Q: How does a binder grip a sheet of greasy side chains and glycines, bordered by loops with polar and positively charged residues? That is the problem posed by this site on a DUF3996 domain-containing protein from an Ignavibacteriales bacterium.

The target is: MVLTITTYSQARKEWGFGISIGDPTGLTAKYNVNQINAWNFNLGSSYFGGLRIGADYLWHFNAFNSRYVAMHAGFGGVLGFGTGKSFFYKDRGDLFYIRDRGVGVAVRGIVGIDFYPGSSPFEIYFELGPLLGFIPKTGGALDLALGFRFYP

The starting minibinder, 67 residues long, is: HRYELYQQLRAEQDKVEARQAELSRQLIDAIFSGASDEELNRLARELIQVEMENIKLEIMLIIVANQ

Computed backbone of the complex, before any changes:
């Protein structure tokens, strides 16, 4: 039997909500446009702002020939406000932090792996995000996060 | 102008960030140990609440710092 119905009935409704741990650390919401594409939204903190807001557009791939594991890739925009707080870079002050009252603007790429436990409404993901900032100054950095979402 | 308020909010945020770190560690451990759906949901919901409080404090700190 083709597994299309099983995958859809288990996967999730349109919206998933959860948390991210790492850079960025905070809240995540994911809107599944279809089986392949989704919008992801982040609100939290990172090295790129003590308050960080992000939006990403994602494509999902069945890279492992599995219903329980997918990969995703995409790109997004990032706004950062205030002095950065890094999960990974706490002792490094030389990353391009937004200082004091500053605002930062960046873009990022995203590559990640998604795990969908079979009977659960949960999504667990790992993401790598090369980030290119251009306000307050040009520079590069790397996001790394573990996330957990549920689909009510 | 409101230095004492800033320091008070920062101190409260330190407490929230400590609980955030502990819950994050617990959730990571639970994921890799194969904890039940109920335990994962409980940890995730607690962490969501702590993250929401941390974001609220950060917004307040940014506002106070820009007075």

A: This one lays two helices across the strands and reaches the loops at target Lys85, Arg101 and Ser120. All structures here, and all verdicts on binding, are computed rather than measured. Each round makes swaps in the reference, the best binder so far.

Q: Could glutamine 20 to glutamate, glutamate 51 to valine and glutamate 58 to asparagine cost the binder some grip?

A: No, the predicted grip stays about as before, and the start remains the reference. Val51 keeps the contacts with target Gly26 and Leu27. Asn58 gives up a salt bridge to target Lys85 but hydrogen-bonds to the backbone of target Gly50, perhaps an even trade.

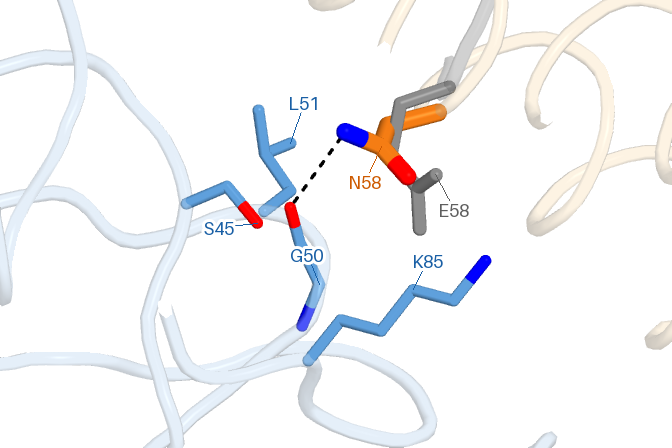
Glutamate 58 to asparagine, old side chain gray and new orange, with target Gly50, Leu51 and Lys85 in blue. In every panel, a dashed line is a polar contact in that particular model; the text follows the consensus of the predictions, so the two can differ.

Q: Should serine 24 to leucine with arginine 45 to aspartate be avoided?

A: Yes, predicted binding drops sharply. In the reference, Ser24 rests against target Ile21 and Arg45 grazes target Phe150. The variant has no reliable placement, so crowding by the larger leucine is only a guess.

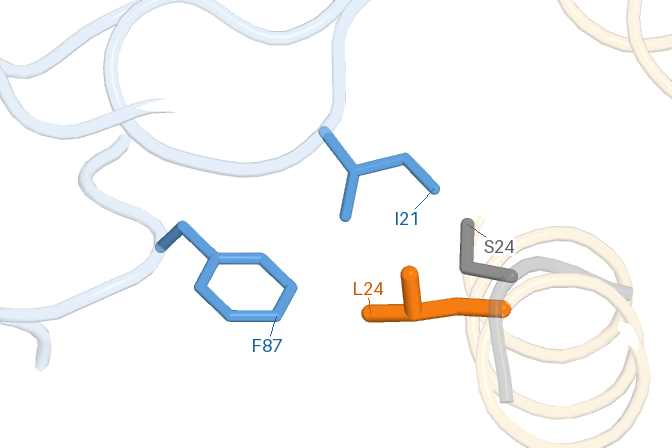
Serine 24 to leucine, laid onto the earlier pose, near target Ile21 and Phe87.

Q: With asparagine 41 to phenylalanine and glutamate 51 to tyrosine, would binding suffer?

A: Yes, it is predicted to suffer greatly, and no convincing complex forms. Asn41 only brushes target Phe122, whereas Glu51 lies against target Gly26 and Leu27. A ring may not fit so near the sheet's backbone, though either swap could be responsible.

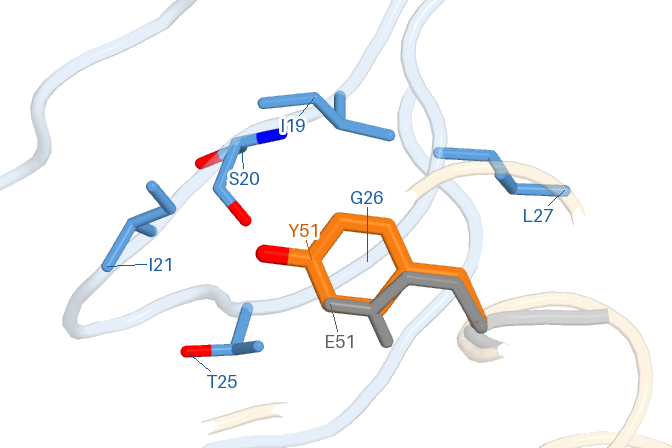
Glutamate 51 to tyrosine, laid onto the earlier pose, near target Gly26 and Leu27.

Q: Could leucine 27 to tyrosine, alanine 44 to lysine and isoleucine 48 to tyrosine loosen the grip?

A: Yes, the modelled grip loosens drastically, leaving the binder's position uncertain. Binder Leu27 and Ile48 normally cover target Ile19, and Ala44 meets target Phe148. Added bulk and charge probably suit this greasy patch poorly.

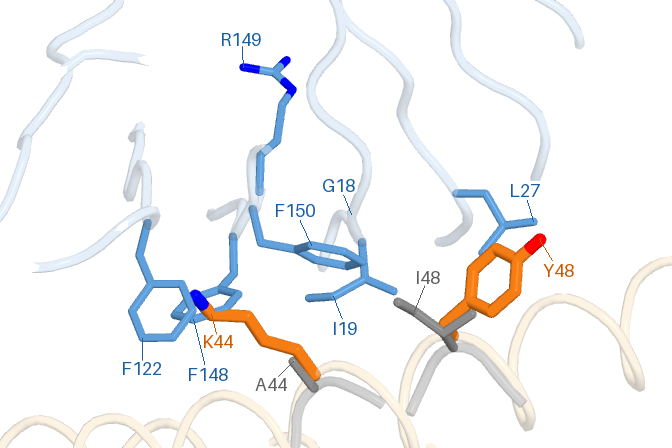
Isoleucine 48 to tyrosine and alanine 44 to lysine, laid onto the earlier pose, near target Ile19 and Phe148.

Q: Should asparagine 41 to methionine with glutamate 51 to valine be avoided?

A: No, the pair boosts predicted binding greatly and gives the new reference. On the second helix, Met41 nestles against target Phe122 and Phe150, where asparagine hardly reached, while Val51 still covers target Gly26 and Leu27. A flexible, nonpolar chain suits aromatic rings, making methionine the likelier contributor, but neither swap is tested alone.

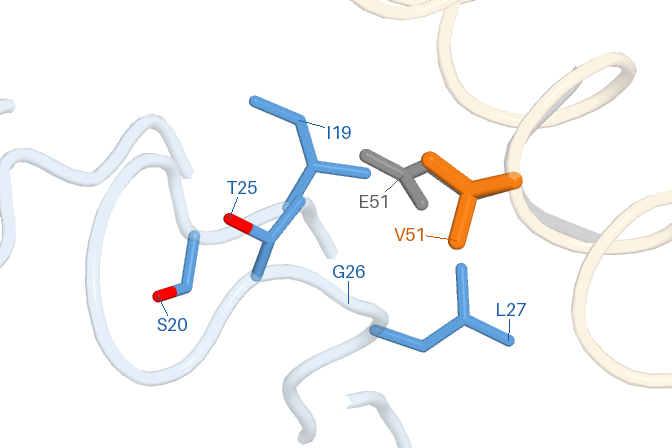
Glutamate 51 to valine, beside target Gly26 and Leu27.

Q: Would binding suffer from methionine 41 to tyrosine and isoleucine 55 to methionine?

A: Yes, severely in the prediction, which finds no dependable pose. The swaps alter Met41's aromatic contact and Ile55's seat on target Leu27 and Leu43. Phenylalanine at 41 also accompanied a large loss, hinting that rings fit badly there.

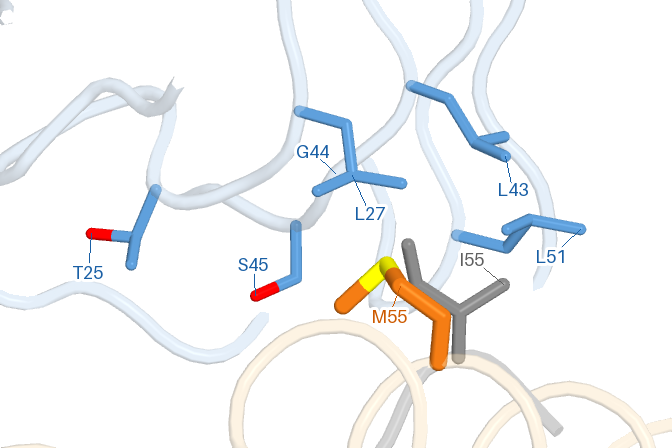
Isoleucine 55 to methionine, beside target Leu27 and Leu43.

Q: Could arginine 2 to lysine, glutamate 58 to asparagine and methionine 60 to glutamate weaken the hold?

A: No, the computed hold is much the same, so the reference stands. Positions 2 and 60 have no lasting target contact before or after. Asn58 again exchanges the salt bridge with target Lys85 for a backbone hydrogen bond to target Gly50.

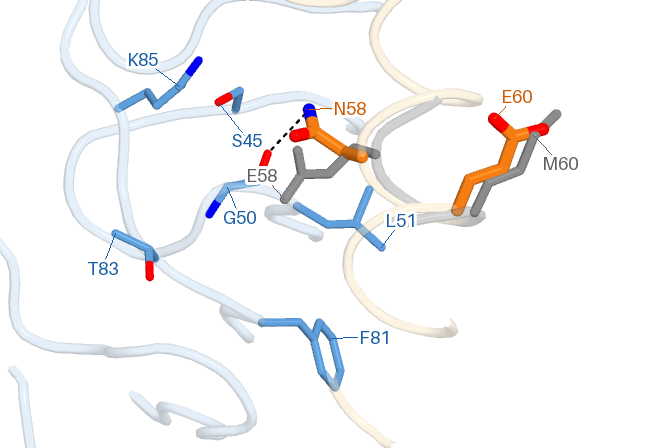
Glutamate 58 to asparagine and methionine 60 to glutamate, with target Gly50, Phe81 and Lys85.

Q: Is glutamine 13 to arginine with alanine 65 to serine something to avoid?

A: Yes, predicted binding falls steeply. Gln13's hydrogen bond to target Lys85 disappears, as does Ala65's faint touch on target Arg101. Packing against target Phe122, Ile124 and Leu146 also thins. Arginine may be repelled by the lysine, shifting the binder.

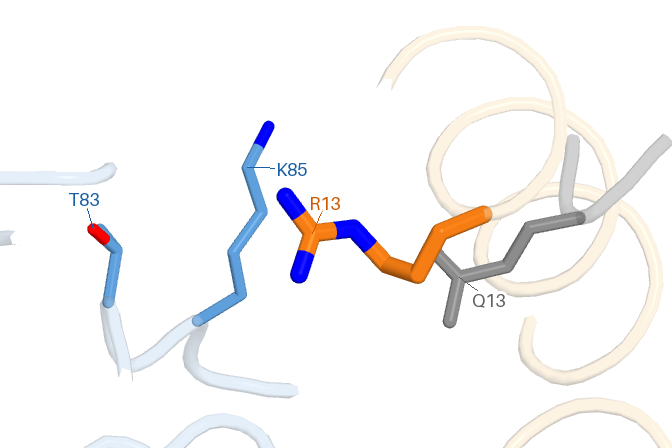
Glutamine 13 to arginine, near target Thr83 and Lys85.

Q: If the swaps were histidine 1 to aspartate, glutamine 20 to glutamate and methionine 60 to glutamate, would binding suffer?

A: No, predicted binding actually improves, and all three enter the reference. The contacts don't explain it: positions 1 and 60 still make no steady contact, and Glu20 skims target Thr25 just as glutamine did.

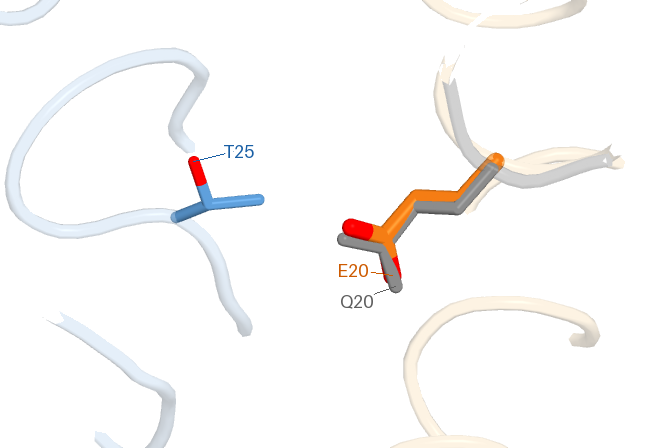
Glutamine 20 to glutamate, near target Thr25.

Q: Could glutamine 13 to asparagine and asparagine 66 to tyrosine cost some grip?

A: Yes, the predicted grip is far looser. Tyr66 adds hydrogen bonds to the backbone of target Arg101 and Gly102, but the shorter Asn13 loses the bond to target Lys85. Both replacements of Gln13 accompany large losses, suggesting that its reach and neutral amide matter.

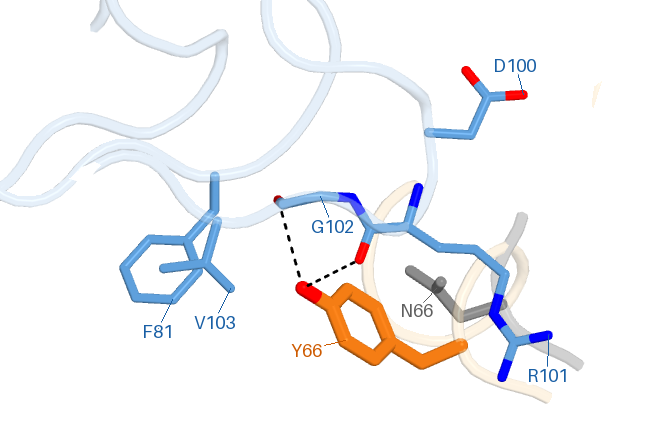
Asparagine 66 to tyrosine, beside target Arg101 and Gly102.

Q: Should methionine 41 to valine with glutamate 58 to tyrosine be avoided?

A: Yes, computed binding plunges, with no trustworthy arrangement to inspect. Valine may be too short to span target Phe122 and Phe150. Tyrosine removes the charge facing target Lys85 and might crowd target Gly50; since asparagine was tolerated there, bulk seems more suspect than lost charge.

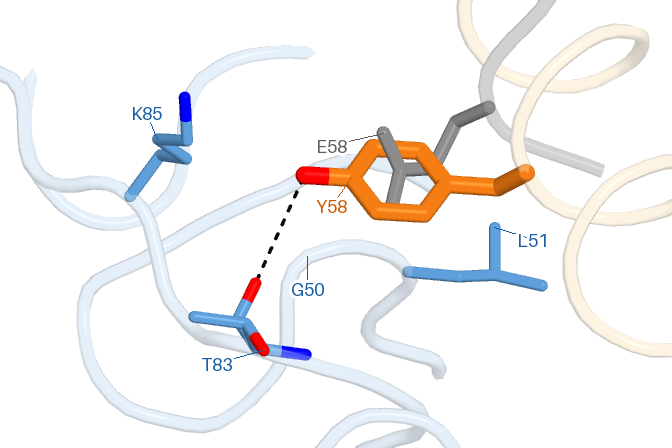
Glutamate 58 to tyrosine, near target Gly50, Leu51 and Lys85.

Q: Would binding suffer with isoleucine 31 to lysine and isoleucine 59 to methionine?

A: Yes, it is expected to suffer heavily, and the binder finds no clear seat. In the reference, Ile31 touches target Ile124 and Ile59 touches target Leu51. Burying lysine's charge is a plausible penalty, though methionine's share is unknown.

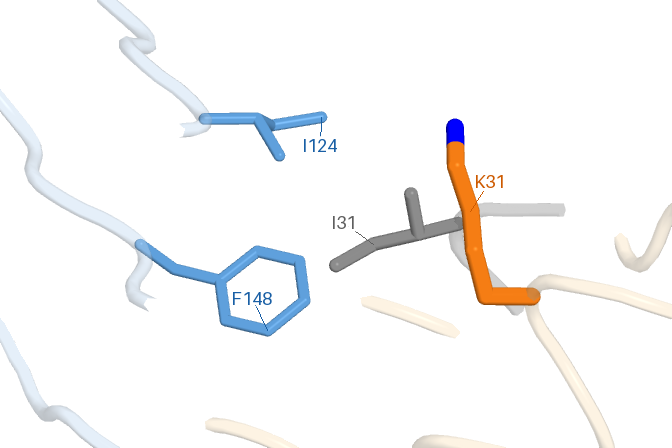
Isoleucine 31 to lysine, near target Ile124 and Phe148.

Q: Could glutamate 20 to leucine and leucine 40 to isoleucine weaken the grip?

A: Yes, the modelled grip weakens greatly. Leu20 gains packing against target Thr25 and Phe87, and Ile40 retains target Phe122 and Phe148, while binder Ile28 parts from target Ile21. These contacts hardly account for so large a loss.

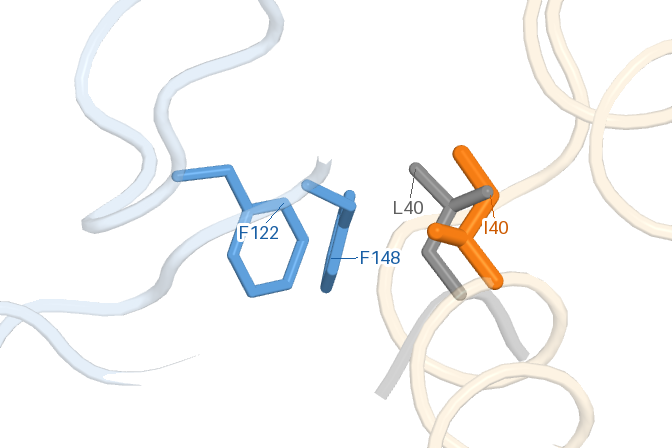
Leucine 40 to isoleucine, beside target Phe122 and Phe148.

Q: Is isoleucine 62 to valine with asparagine 66 to phenylalanine best avoided?

A: Yes, predicted binding drops. Phe66 still leans on target Arg101, but Val62 loses isoleucine's contact with target Leu51 and Phe81. Being one carbon smaller may leave it short of that patch.

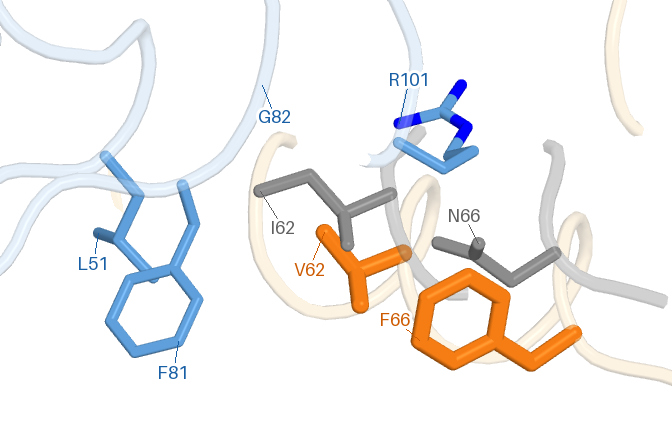
Isoleucine 62 to valine and asparagine 66 to phenylalanine, with target Leu51, Phe81 and Arg101.

Q: With glutamate 20 to valine, serine 24 to alanine and aspartate 37 to isoleucine, would binding suffer?

A: Yes, predicted binding is far weaker and the pose unresolved. Isoleucine cannot reproduce Asp37's hydrogen bond to target Ser120. That may matter, but the other swaps also change the surface facing target Thr25 and Ile21.

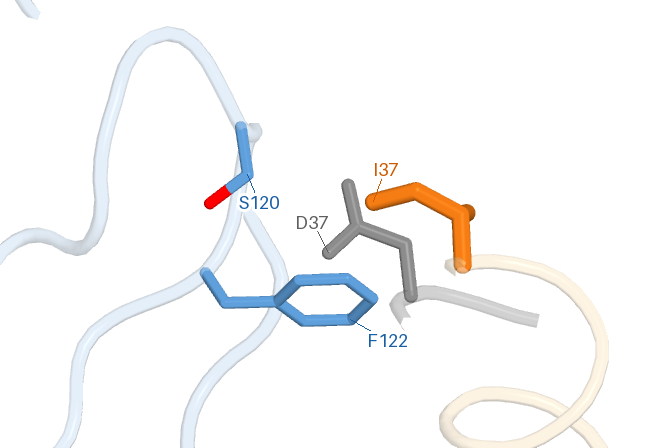
Aspartate 37 to isoleucine, near target Ser120 and Phe122.

Q: Could serine 24 to methionine and leucine 47 to isoleucine cost the binder some hold?

A: Yes, much of its predicted hold. Met24 reaches target Thr25 as well as Ile21, but Ile47 loses target Ile21. Farther along, binder Met52, Ile55 and Ile59 each shed contact, as though the altered shapes lever the second helix away.

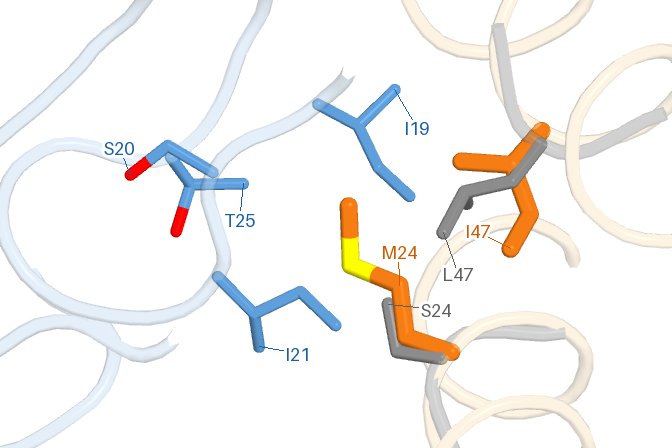
Serine 24 to methionine and leucine 47 to isoleucine, with target Ile19, Ile21 and Thr25.

Q: Should aspartate 37 to asparagine with asparagine 66 to tyrosine be avoided?

A: Yes, computed binding declines. Asn37 stays against target Phe122 but loses the hydrogen bond to target Ser120. Tyr66 gains one to the backbone of target Arg101, which either fails to compensate or carries its own cost.

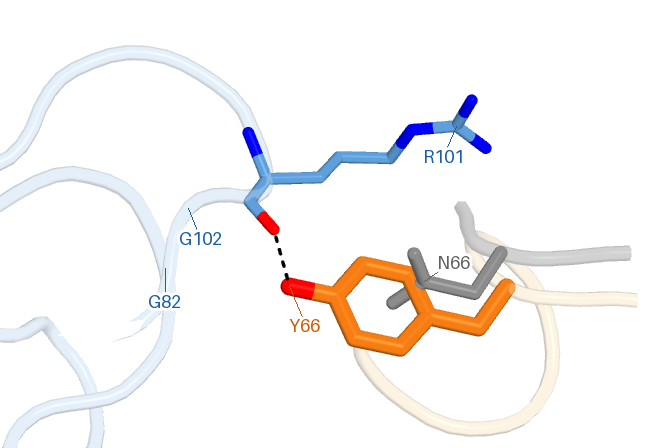
Asparagine 66 to tyrosine, with target Gly82, Arg101 and Gly102.

Q: Would glutamate 20 to asparagine, serine 24 to alanine and alanine 44 to arginine hurt binding?

A: Yes, badly by prediction, and no credible complex emerges. Ala44 sits against target Phe148, where arginine, like lysine earlier, is probably too long and too charged. The accompanying swaps keep that an inference.

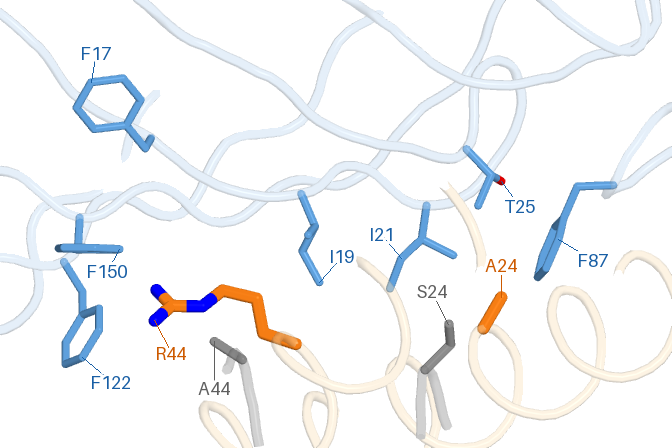
Alanine 44 to arginine and serine 24 to alanine, with target Ile19, Ile21 and Phe150.

Q: Could glutamate 17 to glutamine, leucine 27 to methionine and asparagine 66 to threonine loosen the grip?

A: No, the predicted grip holds about steady, and the reference is unchanged. Gln17 hydrogen-bonds to target Lys85, which loses its salt bridges to binder positions 17 and 58. Position 27 shifts from target Ile19 to Ile21 and Phe148, and Thr66 scarcely reaches target Arg101. Extra packing by binder Ile31, Met41 and Ile48 may offset the losses.

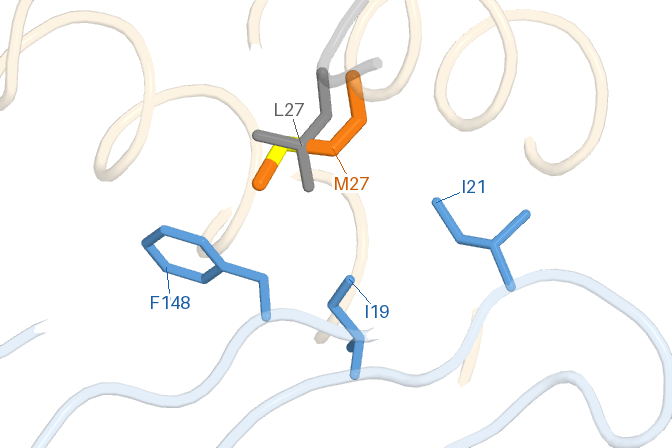
Leucine 27 to methionine, with target Ile19, Ile21 and Phe148.

Q: Which design comes out best overall?

A: The one carrying Met41 and Val51, joined later by Asp1, Glu20 and Glu60. It is predicted to bind far better than the start, with a confidently modelled interface.

Its sequence is: DRYELYQQLRAEQDKVEAREAELSRQLIDAIFSGASDEELMRLARELIQVVMENIKLEIELIIVANQ

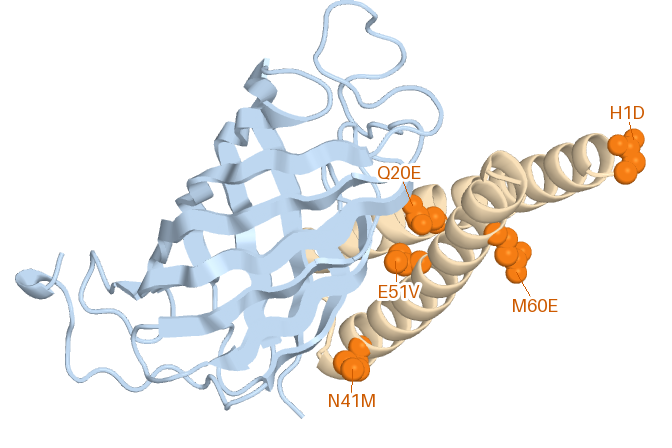
The final complex, target pale blue and binder pale orange, with side chains that differ from the start as orange spheres.

Q: What does this target want from a binder?

A: The predictions favor a closely fitted, nonpolar face over the strands. On the binder, that means Leu27, Ile28 and Ile31 on the first helix, and Leu40, Leu47, Ile48, Met52, Ile55, Ile59 and Ile62 on the second. They favor flexible methionine at 41 against target Phe122 and Phe150, with compact residues at 24, 44 and 51.

At the edges, they favor keeping the hydrogen bonds from Gln13 to target Lys85 and from Asp37 to target Ser120, while the salt bridges to that lysine appear replaceable. Because the swaps come in groups, blame on any one is tentative. Still, the predictions argue against new aromatic rings or positive charges within the packed face, and against shortening side chains such as Gln13 and Ile62.